A protein surface rich in glycine poses a chemical problem for a binder: it offers few side chains to grip, and its polar backbone must give up water when it is covered. The site considered here, on a c-type cytochrome from Alloalcanivorax marinus, combines such loops with a short helical stretch and a scattering of nonpolar and charged side chains.

Target sequence: MARALPDTLPALTADADTLDRGRDLYNDNCGICHGFSALGGGVVPDLRYLDEQGHQAFPAIVAGLYADKGMPSFAGDLSLEQVKAIHKYLIKRTGDLRRELQSAP

Starting minibinder, 86 residues: MIEEVKKYKFSKEQKKFMKKFKKENPKFARHFKEMPDEGLAILIENMIELIEAYQKKGYDKDNIKKMTNGAKLAIFILKQKLKAKQ

The two are predicted to dock like this:
């Protein structure tokens, strides 16, 4: 069963260089656990399906808010700017999926 | 979940590979070592489900291999953490 995408997304204010950096950072740090290029296979935890709270808490989550729930801290490895680039990439990927689902036959 | 991880067996050759892989991937090794044991067990289960979904959909085999090695490292480290608490 496909999960519902969030009704709204954070505004995506990023140039192509930032999105390219975010993609590379995502694949290097997140992909082994969340799926490369954010292809989460439609199961948990597919980051294209972050809800509003997940987007608002994204830096805290990456910094270890849910370490006891299976999401390790990257506070020692990623700067805030790198986390922002990853986040922007994920917003783009949710938008890509939304457009893909709206175009489906 | 932790009990299922305890049952996972590494061959002598797999242990050699995992020690090398751990040394080559200090960031992920540190992340797994620093996680609470139950959190790491949850992560392992989620990774296995994702790997199975990738295999079913026929996604890129190189990525599946990276994810599989990552899951095995997580298992290897959780087993080390549990042994250290005996």
């Amino acid at each position: 069963m496909a999960r519902a995408l969030p009704d709204t997304l954070p505004a995506l204010t990023a140039d192509a260089d930032t999105l390219d950096r975010g993609r590379d950072l995502y694949n290097d740090n997140c992909g082994i656990c969340h799926g490369f290029s954010a292809l989460g296979g439609g199961v948990v935890p597919d980051l294209r399906y972050l809800d509003e709270q997940g987007h608002q808490a994204f830096p805290a989550i990456v910094a270890g808010l849910y370490a006891d729930k299976g999401m390790p801290s990257f506070a020692g490895d990623l700067s805030l700017e790198q986390v922002k680039a990853i986040h922007k990439y994920l917003i783009k990927r949710t938008g890509d999926l939304r457009r893909e689902l709206q175009s489906a036959p | 979940m932790i009990e299922e991880v305890k049952k996972y067996k590494f061959s002598k050759e797999q242990k050699k590979f995992m020690k090398k892989f751990k040394k080559e991937n200090p960031k992920f090794a540190r992340h797994f070592k620093e996680m609470p044991d139950e959190g790491l067990a949850i992560l392992i289960e989620n990774m296995i489900e994702l790997i199975e979904a990738y295999q079913k959909k026929g996604y890129d085999k190189d990525n599946i291999k990276k994810m599989t090695n990552g899951a095995k490292l997580a298992i290897f480290i959780l087993k080390q953490k549990l042994k250290a608490k005996q």

Structures and changes in binding alike come from a computational assessment of each variant's interface, not from measurement. Each design is made from, and compared with, the best so far, called the reference.

The first design carries p.His31Lys in helix 3, where the histidine rests against target Pro72 and Phe74 and hydrogen-bonds to Asp77 and the Ser73 backbone. Predicted affinity rises, and this design becomes the reference. The lysine keeps the Ser73 and Phe74 contacts and forms a salt bridge with Asp77, while binder Ile42 reaches target Gly70. A full positive charge probably suits the carboxylate better than a largely neutral imidazole does.

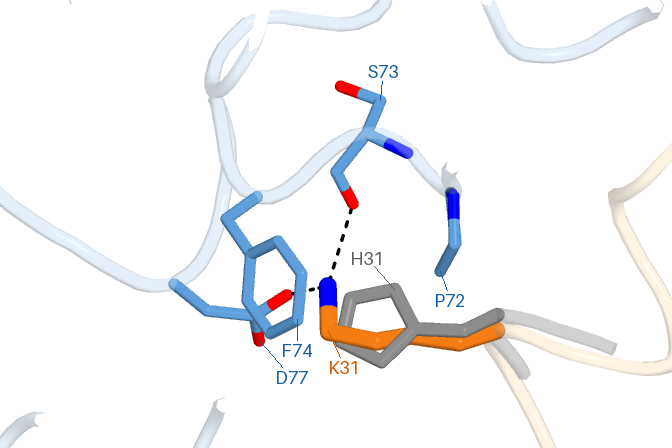
The p.His31Lys edit, with the old side chain in gray, the new one in orange, and target Pro72, Ser73, Phe74 and Asp77 in blue. Throughout, dashed lines are the polar contacts of just the one model drawn; the text goes by what most predictions agree on, which may be fewer bonds.

The next design combines p.Ile42Phe, in helix 4 against target Lys69 and Gly70, with p.Met67Phe, in helix 5 against target Ile32 and Phe36. It ranks far lower. The binder can no longer be placed reliably, so there are no new contacts to read; either ring, or both, may be too bulky.

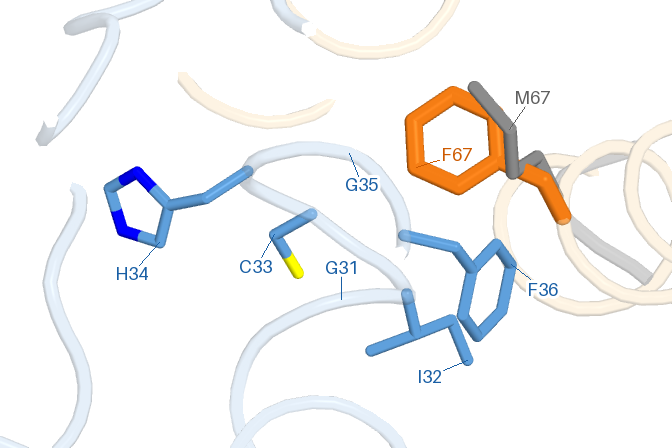
The p.Met67Phe edit beside target Gly31 to Phe36.

The edit p.Tyr54Phe removes the hydroxyl from a helix 4 residue that covers target Gly35 and Leu39 and hydrogen-bonds to the backbone of Phe36 and Leu39. Predicted binding is essentially unchanged, and the tyrosine stays. Phenylalanine loses the hydrogen bonds but keeps the packing and adds target Gly40, while binder Glu49 leaves target Val43. In this background, the gains and losses may roughly cancel.

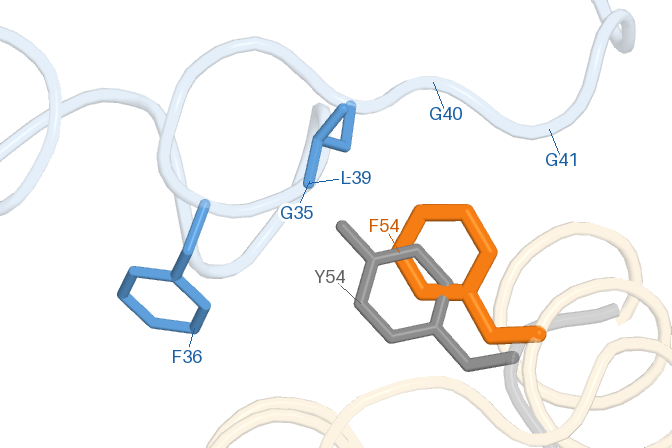
The p.Tyr54Phe edit with target Gly35, Phe36, Leu39 and Gly40.

With p.Leu43Lys, a charge replaces a helix 4 leucine lying against target Cys33 and Gly70. Predicted affinity falls sharply, and no dependable binding arrangement emerges. A likely cause is the cost of burying an ammonium group where neither target residue offers a countercharge.

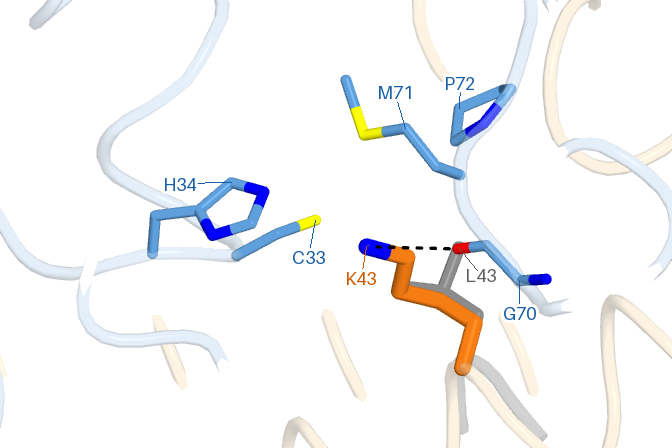
The p.Leu43Lys edit near target Cys33, His34 and Gly70 to Pro72.

One turn along the helix, p.Asn46Lys alters a residue that only grazes target Val44. The modelled interface deteriorates. The lysine settles against Val44, but binder Ile42 loses target Gly70. The added contact perhaps fails to repay the cost of placing a charge beside a nonpolar side chain.

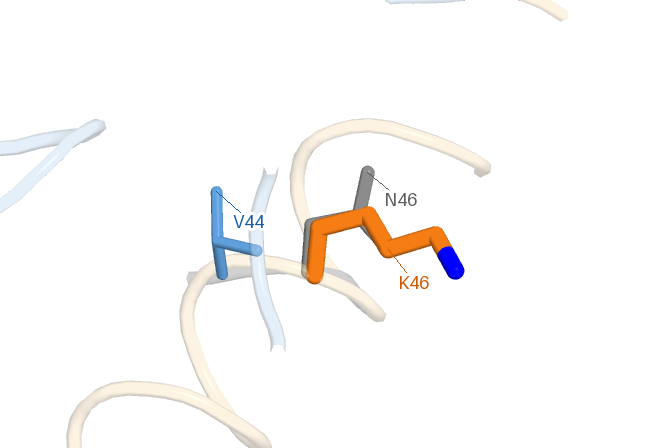
The p.Asn46Lys edit next to target Val44.

Another design pairs p.Leu43Asn with p.Met67Phe, replacing the leucine on target Cys33 and Gly70 and the methionine on target Ile32 and Phe36. Predicted binding is reduced. Binder Asn43 and Asn46 now hydrogen-bond to the target backbone at Gly70 and Cys33 respectively, but the leucine's packing is gone, the new ring meets only Phe36, and several other contacts shift. The polar gains seem not to offset the lost nonpolar cover, although the effects of the edits cannot be separated.

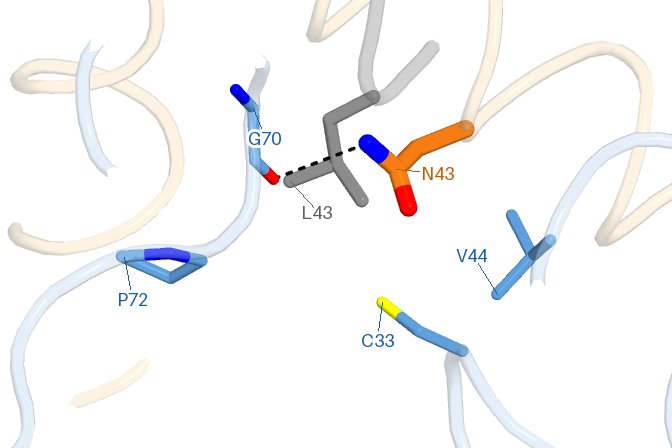
The p.Leu43Asn edit among target Cys33, Val44, Gly70 and Pro72.

In the loop after helix 3, p.Met35Leu changes a residue touching target Gly70 and Pro72. The modelled interface improves, and the edit joins the reference. Leucine holds those contacts and adds target Ala67; binder Lys31 gains target Pro72, although binder Ile42 loses Gly70. The branched, less flexible side chain plausibly fits this patch while giving up less freedom on binding.

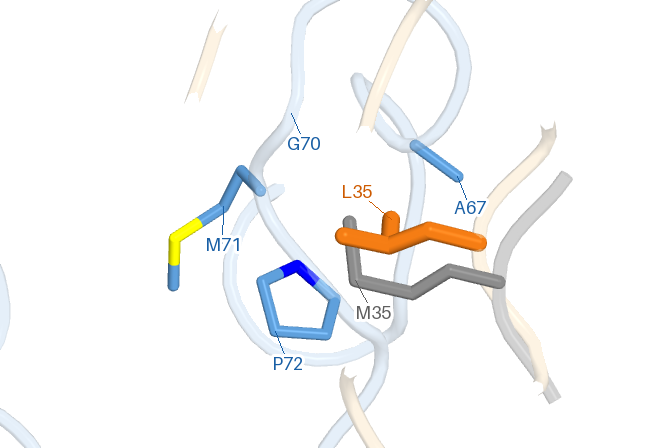
The p.Met35Leu edit with target Ala67, Gly70, Met71 and Pro72.

On this new reference, p.Tyr54Phe again replaces the tyrosine that lies on target Gly35 and Leu39 and bonds to the Phe36 and Leu39 backbone. This time predicted affinity is lower. As before, the ring gains Gly40 and forfeits the hydrogen bonds. The hydroxyl's value appears to depend on the background, for reasons the contacts do not reveal.

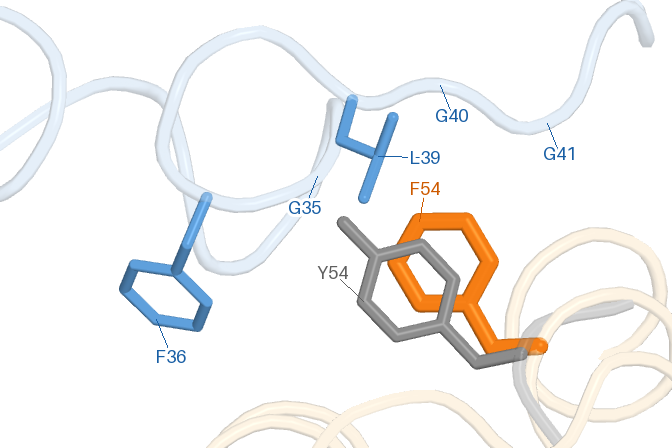
The p.Tyr54Phe edit beside target Gly35, Phe36 and Leu39 to Gly41.

In helix 5, p.Lys66Ile replaces a lysine that leans on target Phe36. The design ranks about level with the reference and is not adopted. Isoleucine touches the same ring, suggesting that the hydrocarbon part of lysine already supplies what this contact needs.

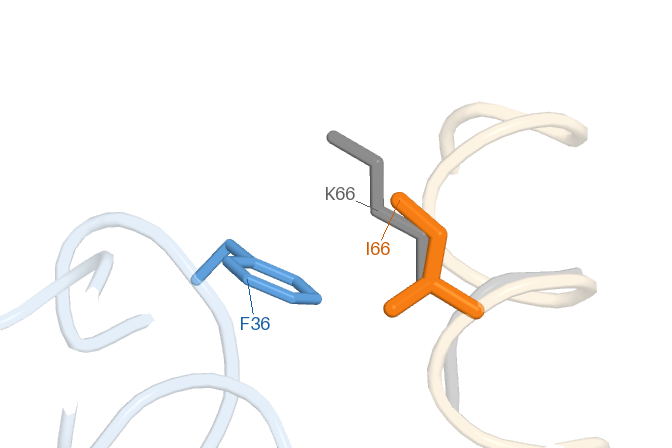
The p.Lys66Ile edit next to target Phe36.

The edits p.Ile42Ala and p.Tyr59Phe come together, the first at a contact with target Lys69 and the second at a loop residue that skims target Leu39. Predicted affinity falls. Alanine scarcely reaches Lys69, and the phenylalanine remains as marginal as the tyrosine. Shortening the isoleucine is the likelier cause, though it is not tested alone.

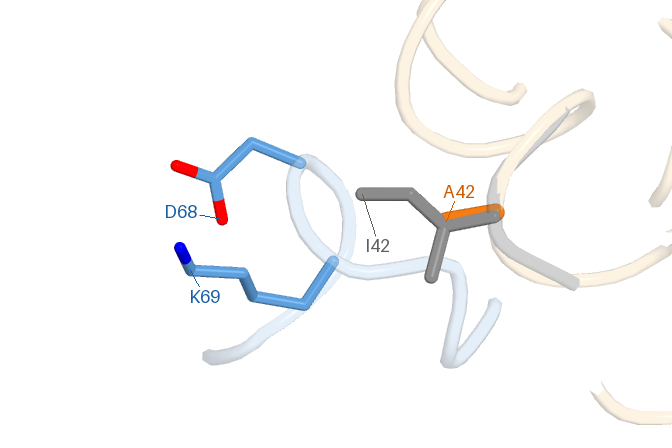
The p.Ile42Ala edit near target Asp68 and Lys69.

In helix 2, p.Gln14Glu puts an acid in place of a glutamine with no lasting target contact. Predicted binding is about the same, and the edit is left behind. The glutamate also stays clear of the target, which presumably explains why its charge matters little.

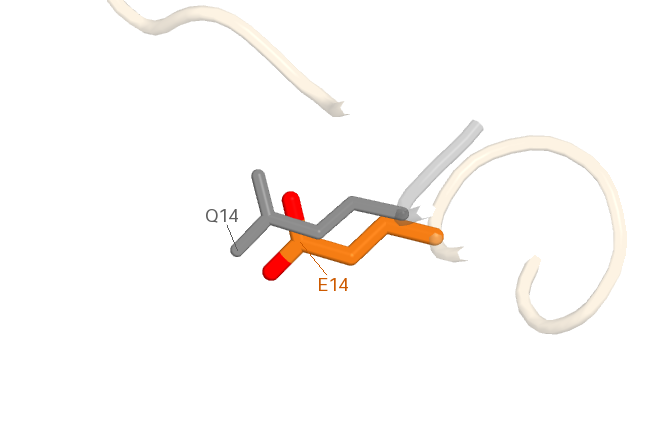
The p.Gln14Glu edit, with no target residue near enough to be drawn.

The following design joins p.Glu38Pro, at a helix 4 residue without a persistent target partner, to p.Met67Leu, at the contact with target Ile32 and Phe36. It ranks higher, and both edits pass into the reference. Leucine keeps the methionine's partners and proline makes no regular contact, while binder Leu50 gains target Gly35 and binder Ala53 gains target Val43. Proline may stiffen the start of its helix, and leucine may let the binder sit closer, but neither can be credited separately.

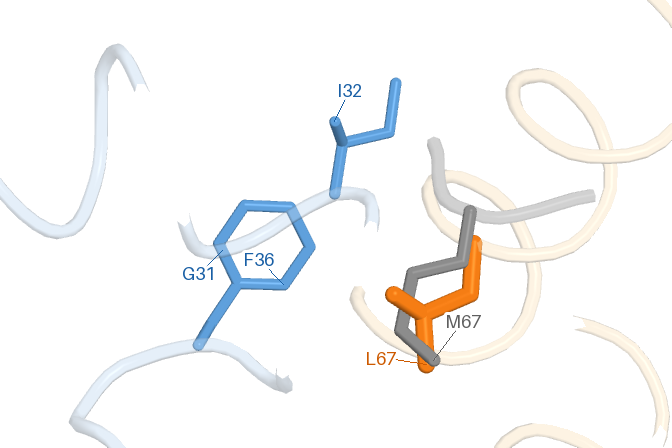
The p.Met67Leu edit with target Gly31, Ile32 and Phe36.

Next, p.Phe28Ile replaces a helix 3 ring on target Asn29 and Ile32, and p.Met47Tyr replaces a helix 4 methionine on target Ile32 and Cys33. Predicted binding is reduced. The tyrosine keeps those contacts and hydrogen-bonds to the Ile32 backbone, but the isoleucine misses Asn29. Binder Leu43 and Leu50 also lose target Cys33 and Gly35 respectively, so the redistributed bulk may loosen the surrounding fit.

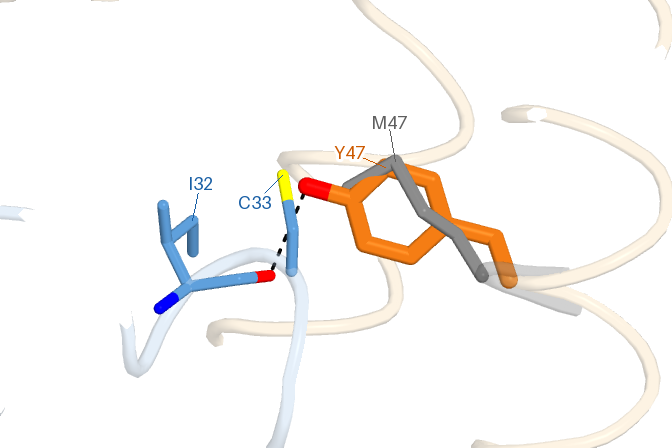
The p.Met47Tyr edit beside target Ile32 and Cys33.

The edit p.Gly39Ala adds a methyl group early in helix 4, where the glycine lightly brushes the target loop from Ala67 to Gly70. The modelled interface deteriorates. Alanine contacts target Asp68, but binder Ile42 parts from target Lys69. Even this small addition may act as a spacer between helix and loop.

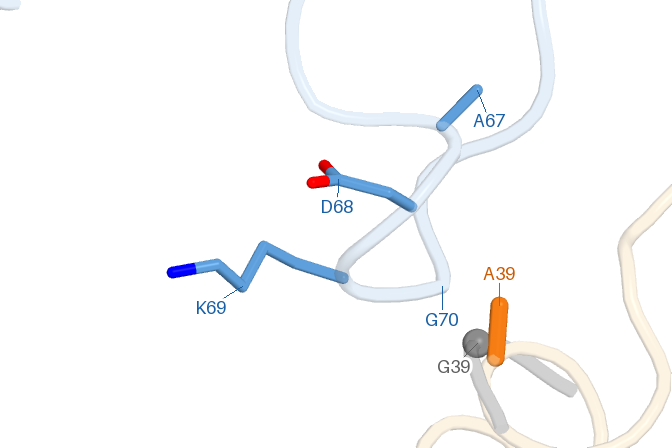
The p.Gly39Ala edit along target Ala67 to Gly70.

A further design combines p.Tyr54Phe with p.Lys57Arg. The tyrosine engages target Gly35, Phe36 and Leu39, and the lysine, a turn later, lies on target Gly41. Predicted affinity is much lower. Arginine keeps Gly41, but the phenylalanine, now on Leu39 and Gly40, loses Gly35 along with the hydrogen bonds. The recently gained contacts of binder Leu50 and Ala53 also vanish. Losing the hydroxyl beside a bulkier charged group may unseat this end of the helix, though each edit's share is unknown.

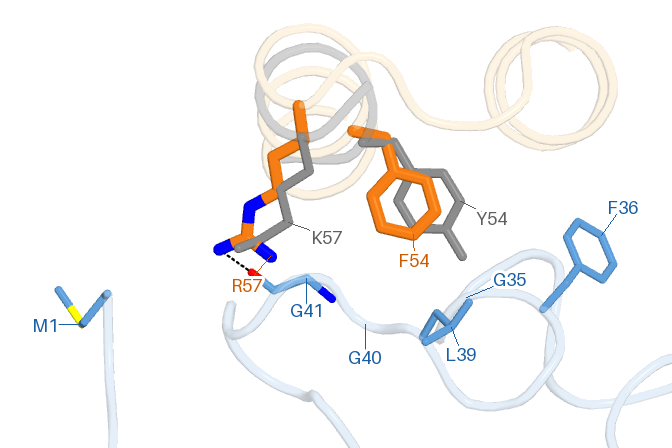
The p.Tyr54Phe and p.Lys57Arg edits with target Gly35, Phe36 and Leu39 to Gly41.

With p.Phe28Trp and p.Lys66Leu, the ring on target Asn29 and Ile32 grows and the lysine on target Phe36 becomes nonpolar. The design ranks lower. Both positions keep their partners, with tryptophan adding target Phe74 and leucine adding target Ile32. The contacts therefore do not explain the result, although strain around the larger indole is possible.

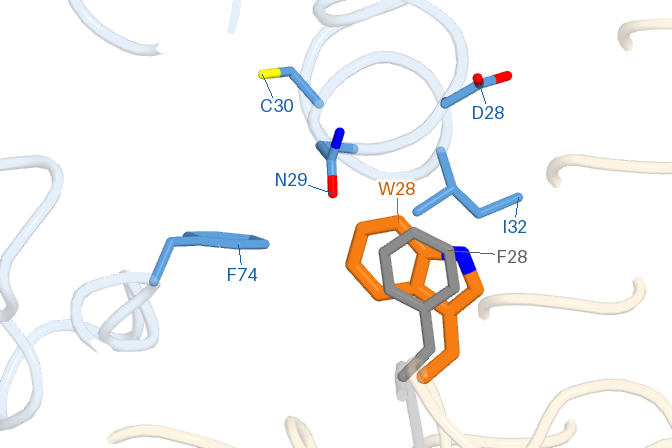
The p.Phe28Trp edit among target Asp28, Asn29, Cys30, Ile32 and Phe74.

The pair p.Phe32Ala and p.Leu67Ala shortens a helix 3 side chain on target Cys33 and the leucine on target Ile32 and Phe36. Predicted affinity falls steeply. Binder Ala32 has no stable contact, and binder Ala67 hardly reaches target Ile32. Binder Phe28 trades target Asn29 for Cys33, and binder Tyr59 meets target Leu39. Together the truncations probably leave cavities that these adjustments cannot fill.

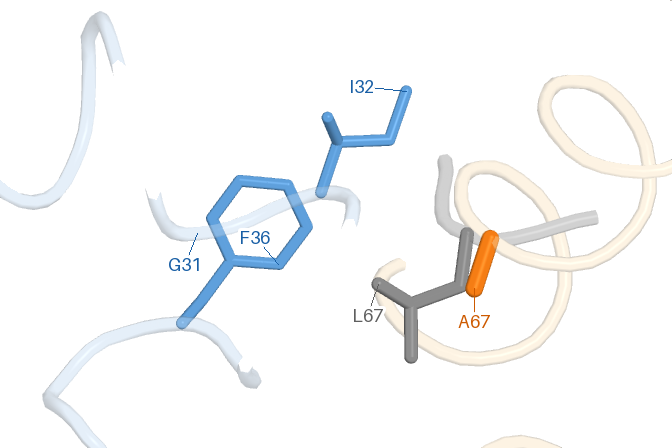
The p.Leu67Ala edit near target Gly31, Ile32 and Phe36.

On its own, p.Leu67Phe puts a ring in place of the leucine on target Ile32 and Phe36. Predicted binding is greatly reduced, and the binder's position becomes uncertain. A rigid ring seems to fit poorly here, consistent with both earlier designs that contain it, though it is unclear why the one with p.Leu43Asn suffers less.

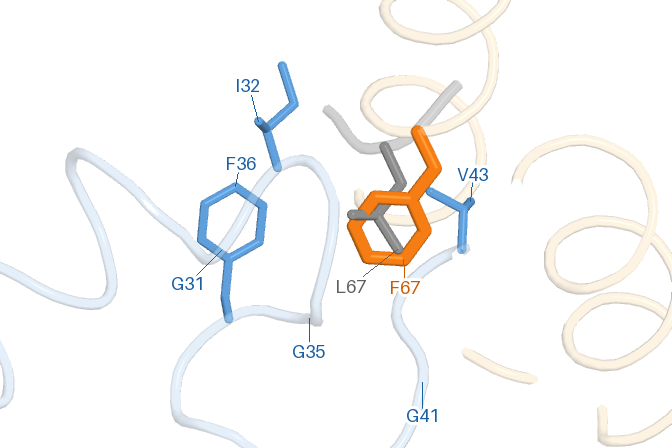
The p.Leu67Phe edit with target Ile32, Gly35, Phe36 and Val43.

The best design overall is thus the reference carrying p.His31Lys, p.Met35Leu, p.Glu38Pro and p.Met67Leu. It ranks far higher than the start, and its interface is predicted with confidence.

Final sequence: MIEEVKKYKFSKEQKKFMKKFKKENPKFARKFKELPDPGLAILIENMIELIEAYQKKGYDKDNIKKLTNGAKLAIFILKQKLKAKQ

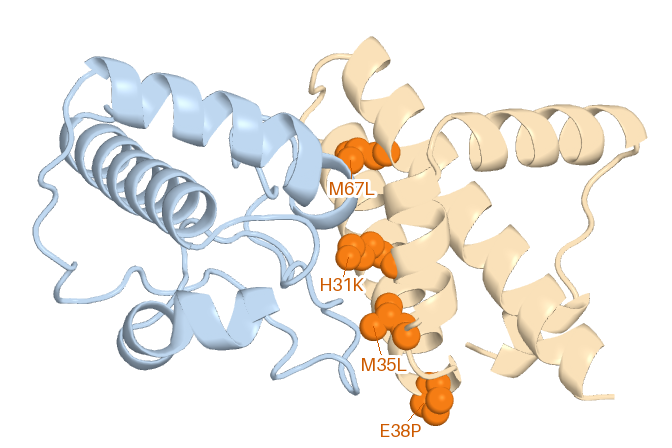
The whole final complex, with the target in pale blue, the binder in pale orange and the side chains that differ from the start as orange spheres.

Against this target, the predictions favor a closely fitted nonpolar center. Binder Phe28, Phe32, Leu43, Met47 and Leu67 cover target Ile32, Cys33 and Phe36, with a medium aliphatic side chain preferred at position 67. Along the target loop from Ala67 to Pro72, they favor leucine at binder position 35, glycine at 39 and isoleucine at 42, with proline at 38 supported only alongside Leu67. Polar groups are best placed where they have partners: binder Arg30 and Lys31 at target Asp77, and the hydroxyl of binder Tyr54 at the backbone of target Phe36 and Leu39. The predictions discourage lysine at binder positions 43 and 46, phenylalanine at 67 and, on the evidence of paired edits, shrinking the nonpolar side chains or enlarging those at 28 and 47. They favor matching the shape of this surface over simply adding contacts to it.